# Antibody Fv substitutions at an arginine-centred site on a MazF family protein

An arginine on a β-strand marked the site studied here, on a bacterial MazF family transcriptional regulator. None of the antibodies was made or assayed; all structures and binding effects were computed.

Target sequence: MSYSKYDIILVRYPFSDLSSSKVRPAIVINASHSSMDYFIVPLSSRTQNLLAGEFILKDWQSGGLNVESSVKRGIFTIESTLIIKKIGVLTSEDINTLEQSLKQWLGWQE

Starting Fv: VH: QVQLQESGPGLVKPSETLSLTCTVSGFSIKKFLWHWVRQAPGKGLEWLGVIFSSGGALYNTPFTSRLTISVDTSKNQFSLKLSSVTAADTAVYYCARENPDYFDHWGQGTLVTVSS VL: EIVLTQSPDFQSVTPKEKVTITCRASQSVYDFFHWYQQKPDQSPKLLIKHASELNSGIPSRFSGSGSGTDFTLTINSLEAEDAATYYCQQLYELPSTFGQGTKLEIK

Predicted complex (target, then binder):
Amino acid sequence: MSYSKYDIILVRYPFSDLSSSKVRPAIVINASHSSMDYFIVPLSSRTQNLLAGEFILKDWQSGGLNVESSVKRGIFTIESTLIIKKIGVLTSEDINTLEQSLKQWLGWQE
Amino acid sequence: QVQLQESGPGLVKPSETLSLTCTVSGFSIKKFLWHWVRQAPGKGLEWLGVIFSSGGALYNTPFTSRLTISVDTSKNQFSLKLSSVTAADTAVYYCARENPDYFDHWGQGTLVTVSS
Amino acid sequence: EIVLTQSPDFQSVTPKEKVTITCRASQSVYDFFHWYQQKPDQSPKLLIKHASELNSGIPSRFSGSGSGTDFTLTINSLEAEDAATYYCQQLYELPSTFGQGTKLEIK
């Protein structure tokens, strides 16, 4: 199974440590590639105390999420075998916001 | 076809280390997630731990101080070591593959008896 | 830890009858929930994945339903070969957990 940029997916992998693991949502941020690895940005149901560039998805329901969800600061590499399934795709409005956040986090702002 | 086979000593003395190996054939161990589960005689299934494709492992809480799961990619095997065993560790031990989020293959199981 | 509680622990049933086994999770596991069959001296066999999806090669008399915390396995017309112990599993969160098992016997 291959995934496309801005797909919303479910993964089994702790983003920061291995003390626990549950199925978690994330956004694919790389285009199609020949590698088995994807770059992802985490999603979370924690919507308070957002860091710079973090934001609440405007259309989280249309993206297949069951709860209000925020985009969390962080870019991670994950093997395709840890991706369980696709649950939706970001809307164009949320894509625009995410792209602004990525530029801020990566230092590409003018 | 994917096959998993547990191997190791069937008898372990109390206070010693239980050591088992799961040999995987028909698929690369570098992919997916590889689990250990055990079942004491007449009892239910108890999840022990998993090794991730990254090489990291996660253990069930009661076993964090005694359990080590490791992988040998050159032999396409993953292993379990459980230290300081007691009679309560007598069980059938299974290895299993998670793909993508359920156990699609199980080993046949191997009985390990801890004799007091 | 997510606790799974099965009911009943044991059931003696007549062939051709409908059998229902329930499993309740202590918190939501969504549909990351599976059913296994285990016959004596055998490893578990996957029956139902994702609460309701029949695994390949499993007879259509088996079905699963539910989501979140309350799940049901149904055998619509029991056959003698269905005598076994049945386990529910959540794999939403690690550590994974199993129900305590339900043993079915044929009358």

Numbering is sequential along each chain and follows no antibody scheme. Antibody residues are labelled heavy-chain or light-chain, and all others belong to the target.

In the starting model, this arginine, Arg12, formed a salt bridge with heavy-chain Glu98 and a hydrogen bond with the backbone of light-chain Leu91. CDR-L3 also paired with the target backbone at Ser21 and Val23. Each trial modified the current lead, initially this Fv, and was compared with it.

## Trial 1: heavy-chain L33V and G56D, light-chain Y92G

Heavy-chain Leu33 had rested against Arg12 and Leu82, and heavy-chain Gly56 had grazed Leu18. Light-chain Tyr92 had contacted Lys22 and Val23, pairing with the latter's backbone. Together, the substitutions were predicted to weaken the interaction greatly. The variant could not be placed reliably on the target, so contacts offered no explanation.

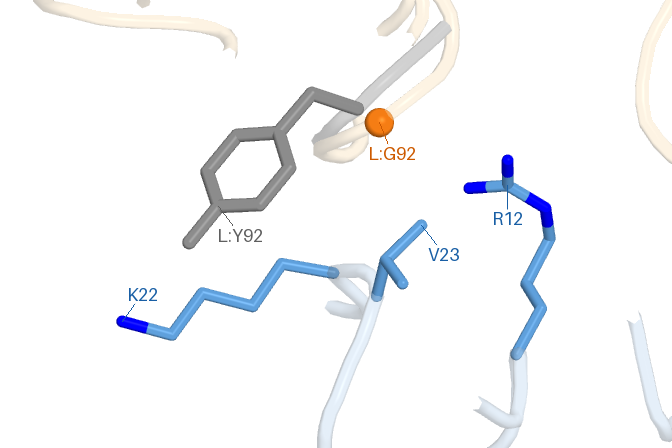
Light-chain Y92G is overlaid on the earlier pose near Arg12, Lys22 and Val23, with the old side chain gray, the new residue orange and target residues blue. Throughout, dashed lines are the polar contacts of just the one model drawn; the text goes by what most predictions agree on, which may be fewer bonds.

## Trial 2: heavy-chain G56R

Heavy-chain Gly56 had made only glancing contact with Leu18. Modelled with the target, the arginine variant appeared to bind more strongly and became the current lead. The arginine merely brushed Ser16, so the benefit may have been indirect. Heavy-chain Phe52 and Pro100 gained packing against Leu82 and Ile84, respectively, while heavy-chain Phe32 and Leu33 lost theirs against Thr81 and Arg12.

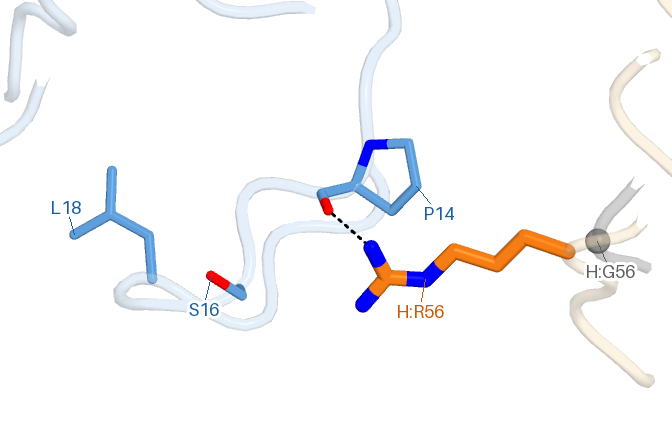
Heavy-chain G56R is shown with target Pro14, Ser16 and Leu18.

## Trial 3: heavy-chain P100Q

Heavy-chain Pro100, in CDR-H3, had lain against Ile84. Glutamine seemed to hurt predicted binding. It kept that contact and added hydrogen bonds to the backbone of Ile83 and Ile84, which perhaps failed to compensate for losing proline's restraint on the loop.

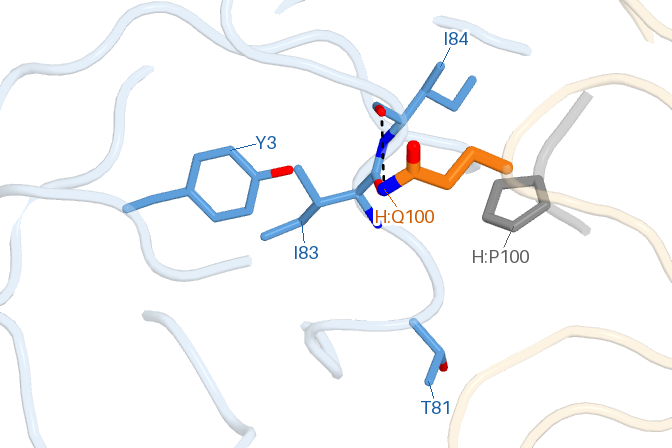
Heavy-chain P100Q is shown with target Tyr3, Thr81, Ile83 and Ile84.

## Trial 4: heavy-chain F32Y, light-chain L91M

Heavy-chain Phe32 had skimmed Thr81, and light-chain Leu91 had bonded to Arg12 through its backbone. With both substitutions, predicted binding improved, and the pair was carried forward. Both contacts persisted, and light-chain Pro95 settled against Ser20. A subtle adjustment of CDR-L3 was plausible, but neither substitution could be credited alone.

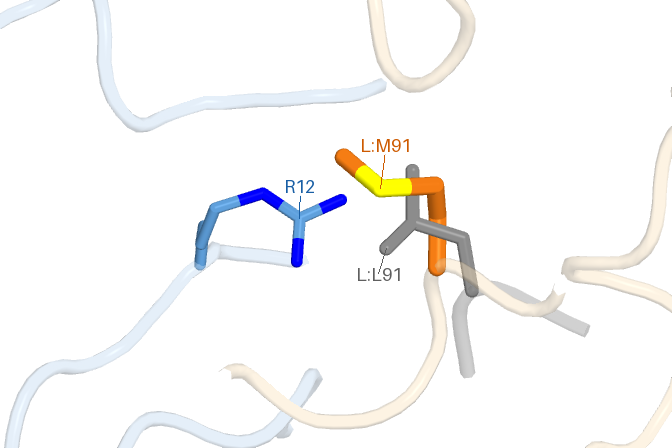
Light-chain L91M is shown with target Arg12.

## Trial 5: heavy-chain S53A and L58H, light-chain L94F

Heavy-chain Ser53 had hydrogen-bonded to Glu79 and Thr81, and heavy-chain Leu58 had covered Leu18, Ser19 and Ser20. Light-chain Leu94 had contacted Arg12 and Ser21. The combination weakened the modelled interaction. The phenylalanine preserved its position's contacts, but the alanine made no stable ones and the histidine only grazed Ser21. Lost hydrogen bonds and reduced packing against the target loop may both have contributed.

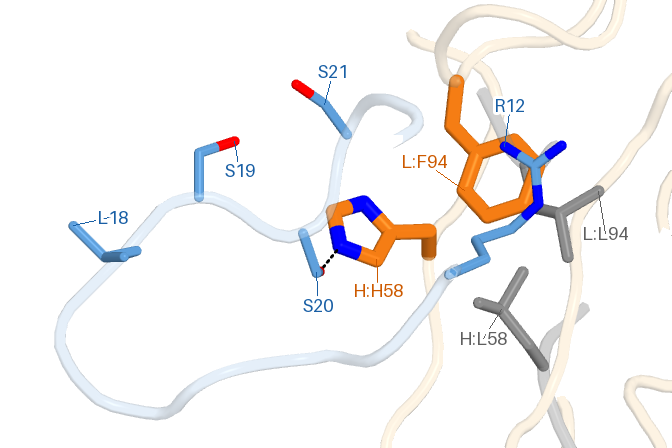
Light-chain L94F and heavy-chain L58H are shown with target Arg12, Leu18, Ser19, Ser20 and Ser21.

## Trial 6: heavy-chain P100R

In the current lead, heavy-chain Pro100 still sat against Ile84. The arginine variant was modelled as a weaker binder. Contact with Ile84 survived, and light-chain Asp31 gained a salt bridge to Lys85. However, heavy-chain Glu98 lost its packing against Arg12, and CDR-H2 lost contacts with Leu18 and Thr81, suggesting that the heavy chain had shifted.

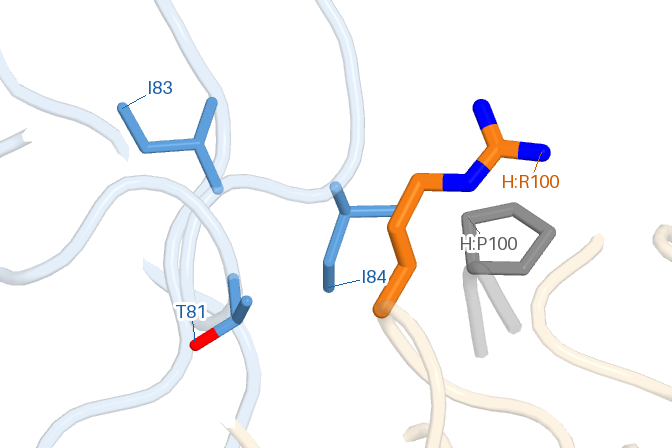
Heavy-chain P100R is shown with target Thr81, Ile83 and Ile84.

## Trial 7: heavy-chain A57W, light-chain L94Q

Heavy-chain Ala57 had brushed Leu18, and light-chain Leu94 had lain against Arg12 and Ser21. The pair seemed to hurt predicted binding severely. The tryptophan found no stable partner, while the glutamine traded packing against Ser21 for an extra hydrogen bond to it. Heavy-chain Phe52 and Leu58 both lost their packing against Leu18, a likely cost that could not be assigned to either substitution.

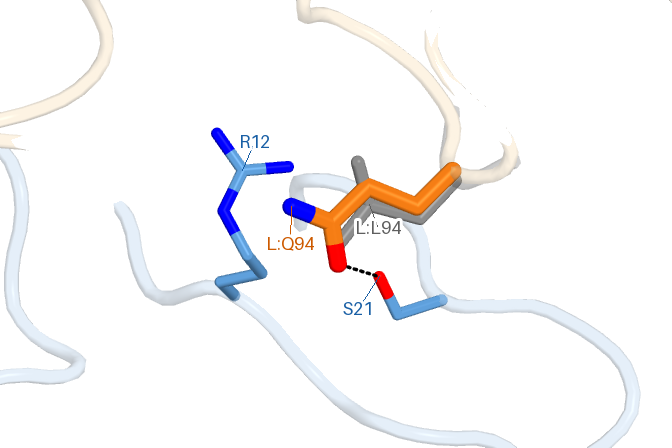
Light-chain L94Q is shown with target Arg12 and Ser21.

## Trial 8: light-chain L94F

Light-chain Leu94, which contacted Arg12 and paired with the Ser21 backbone, was here replaced alone. With phenylalanine, predicted binding weakened. Local contacts were retained, but CDR-H2 lost packing against Leu18 and a hydrogen bond to Thr81. This particular side chain may have fitted at the expense of the neighbouring heavy-chain loop.

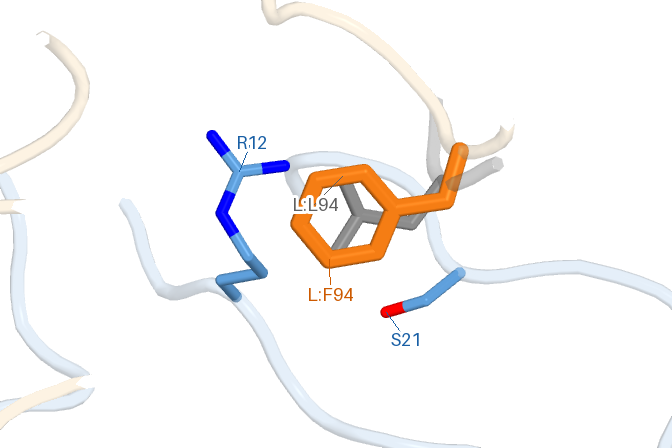
Light-chain L94F is shown with target Arg12 and Ser21.

## Trial 9: heavy-chain K31L and D101L

Heavy-chain Lys31 had lightly touched Thr81, and heavy-chain Asp101 had rested on Ile84. The two leucines weakened the computed interaction. Heavy-chain Leu101 reached Val23 as well as Ile84, while heavy-chain Leu31 only skimmed Met36 and Thr81. Although Arg12 regained contact with heavy-chain Leu33, it lost packing with heavy-chain Glu98 and its hydrogen bond to light-chain Met91, which possibly outweighed the added nonpolar contact.

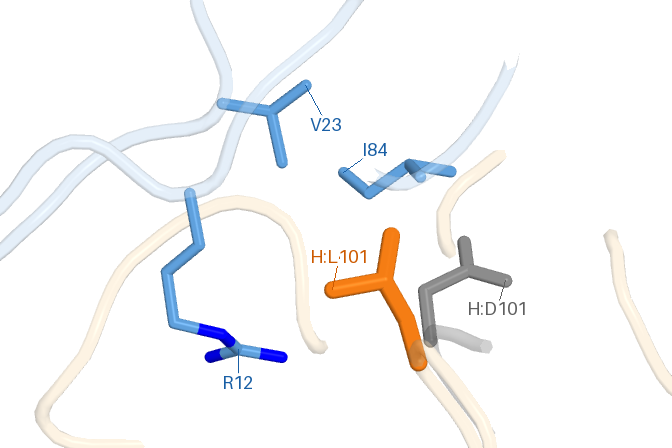
Heavy-chain D101L is shown with target Arg12, Val23 and Ile84.

## Trial 10: heavy-chain P100M

Methionine replaced heavy-chain Pro100 beside Ile84. In the modelled complex, this variant appeared to be a much weaker binder. It still contacted Ile84, and the loss of packing between heavy-chain Glu98 and Arg12 hardly explained so large an effect. Polar, charged and nonpolar replacements had all fared poorly, suggesting that proline mattered for loop shape.

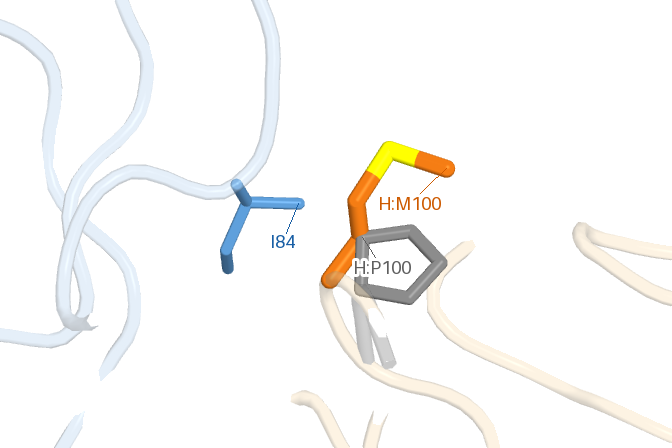
Heavy-chain P100M is shown with target Ile84.

## Trial 11: heavy-chain L33R, light-chain Y92F

Heavy-chain Leu33 had contacted Leu82, and light-chain Tyr92 had held Val23 through packing and backbone pairing. These substitutions seemed detrimental to predicted binding. The phenylalanine kept both Val23 interactions. The new arginine bonded to the Thr81 backbone but lay against Arg12, making charge repulsion a plausible cause, although it was not tested separately.

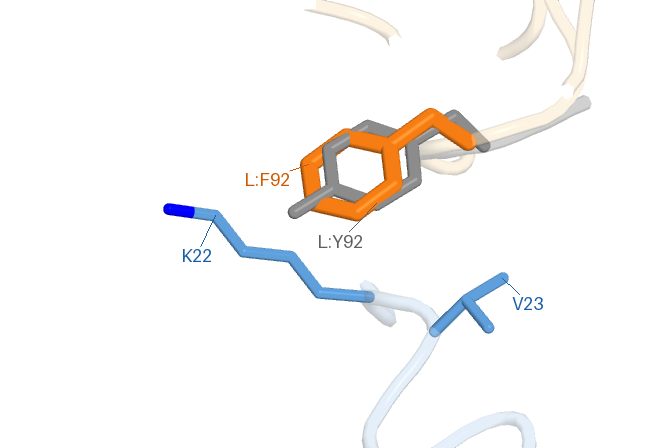
Light-chain Y92F is shown with target Lys22 and Val23.

## Trial 12: heavy-chain F52Y

Heavy-chain Phe52 had bridged Leu18 and Leu82. With tyrosine, predicted binding held roughly steady, and the current lead was retained. The ring now contacted Tyr13 and Pro14. Heavy-chain Ser53 lost its hydrogen bonds to Glu79 and Thr81 while CDR-H1 gained contacts with both, so the changes may have cancelled out.

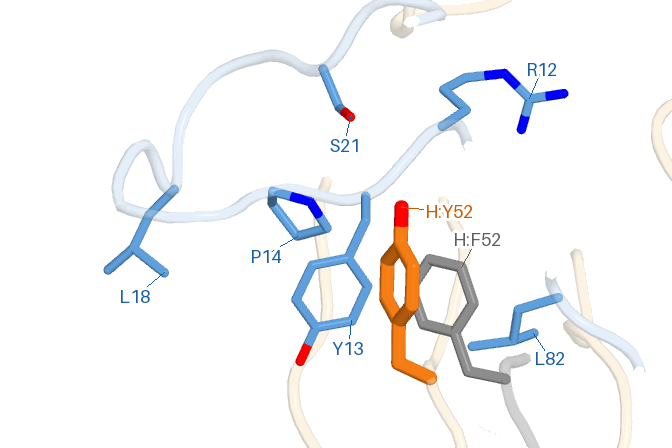
Heavy-chain F52Y is shown with target Arg12, Tyr13, Pro14, Leu18, Ser21 and Leu82.

## Trial 13: heavy-chain K31D and F52W, light-chain L94Y

Heavy-chain Lys31 had grazed Thr81, heavy-chain Phe52 had spanned Leu18 and Leu82, and light-chain Leu94 had contacted Arg12 and Ser21. The set strengthened the predicted interaction and was carried forward.

The tryptophan kept both leucine contacts and hydrogen-bonded to Glu79, the tyrosine added a hydrogen bond to Arg12, and the aspartate stayed peripheral. Glu79 also gained a hydrogen bond from heavy-chain Ser54 and a salt bridge with heavy-chain Arg56. These gains probably outweighed the lost hydrogen bonds of heavy-chain Ser53 and the lost packing of heavy-chain Pro100, though no substitution's share was isolated.

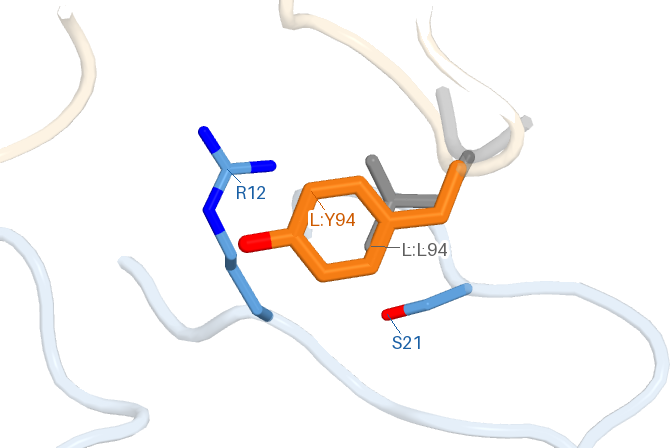
Light-chain L94Y is shown with target Arg12 and Ser21.

## Trial 14: light-chain F32L

Light-chain Phe32, in CDR-L1, had covered Leu10 and Val23. The leucine variant was modelled as a far weaker binder. The smaller side chain reached only Val23, and Glu79 lost its bonds to heavy-chain Trp52, Ser54 and Arg56 while nearing the like-charged heavy-chain Asp31. The ring may therefore have helped to orient the whole Fv.

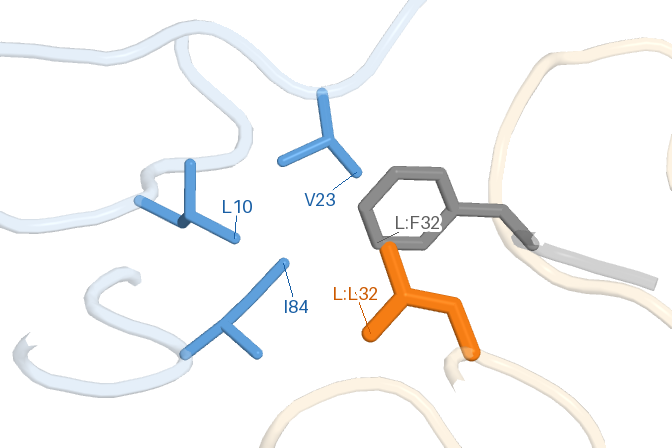
Light-chain F32L is shown with target Leu10, Val23 and Ile84.

## Trial 15: heavy-chain A57I, light-chain M91Y

Heavy-chain Ala57 had just reached Leu18, and the backbone of light-chain Met91 had bonded to Arg12. The pair seemed to impair predicted binding greatly. No dependable complex emerged, so crowding by either larger side chain remained conjecture.

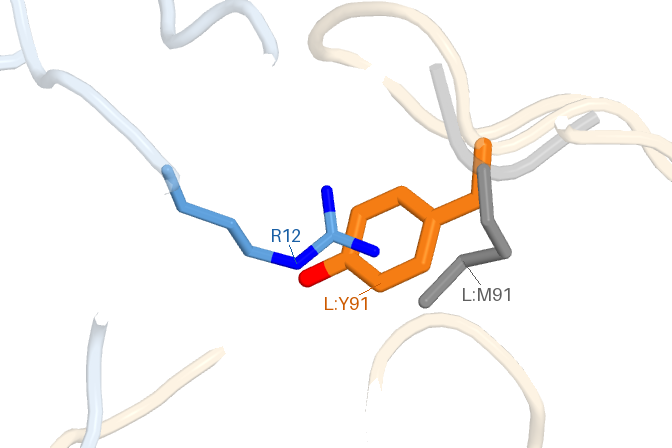
Light-chain M91Y is overlaid on the earlier pose beside target Arg12.

## Heavy-chain K31D, F32Y, F52W and G56R with light-chain L91M and L94Y

The best design was that of trial 13, which included the substitutions from trials 2 and 4. Its predicted binding was far better than that of the starting Fv, and its interface was modelled with moderate confidence.

Final Fv: VH: QVQLQESGPGLVKPSETLSLTCTVSGFSIKDYLWHWVRQAPGKGLEWLGVIWSSGRALYNTPFTSRLTISVDTSKNQFSLKLSSVTAADTAVYYCARENPDYFDHWGQGTLVTVSS VL: EIVLTQSPDFQSVTPKEKVTITCRASQSVYDFFHWYQQKPDQSPKLLIKHASELNSGIPSRFSGSGSGTDFTLTINSLEAEDAATYYCQQMYEYPSTFGQGTKLEIK

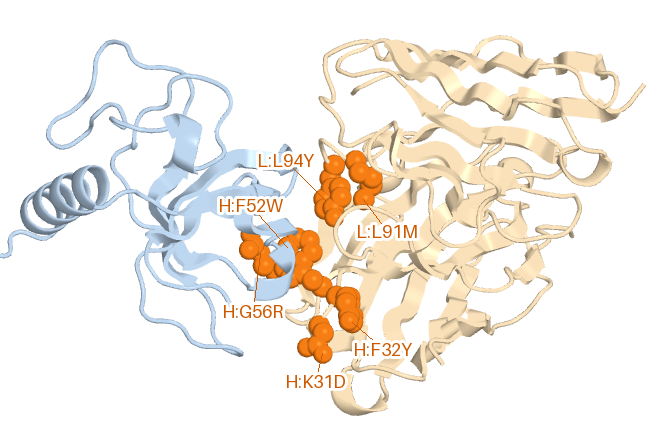
The final complex is shown with the target pale blue, the Fv pale orange and the side chains that differ from the start as orange spheres.

Around target Arg12, the predictions favoured an acid and hydrogen-bond acceptors, supplied by heavy-chain Glu98, light-chain Tyr94 and the backbone of light-chain Met91. Alongside, light-chain Tyr92 and Tyr94 paired with the backbone of target Val23 and Ser21. Around target Glu79, the best model placed donors and a positive charge, from heavy-chain Trp52, Ser54 and Arg56.

On the nonpolar surfaces, the predictions favoured an aromatic ring at light-chain position 32 over Leu10 and Val23, and another at heavy-chain position 52 across Leu18 and Leu82. The best model also kept heavy-chain Leu33 against Leu82 and heavy-chain Leu58 along the Leu18–Ser20 loop. Proline was preferred at heavy-chain position 100, probably for its shape.

The predictions disfavoured replacing that proline, shrinking light-chain Phe32 to leucine, and placing phenylalanine at light-chain position 94. On the less direct evidence of combined substitutions, they also disfavoured positive charge beside Arg12 and bulky residues at heavy-chain position 57. Added contacts generally did not improve predicted binding when the hold on Arg12 and Leu18 loosened in exchange.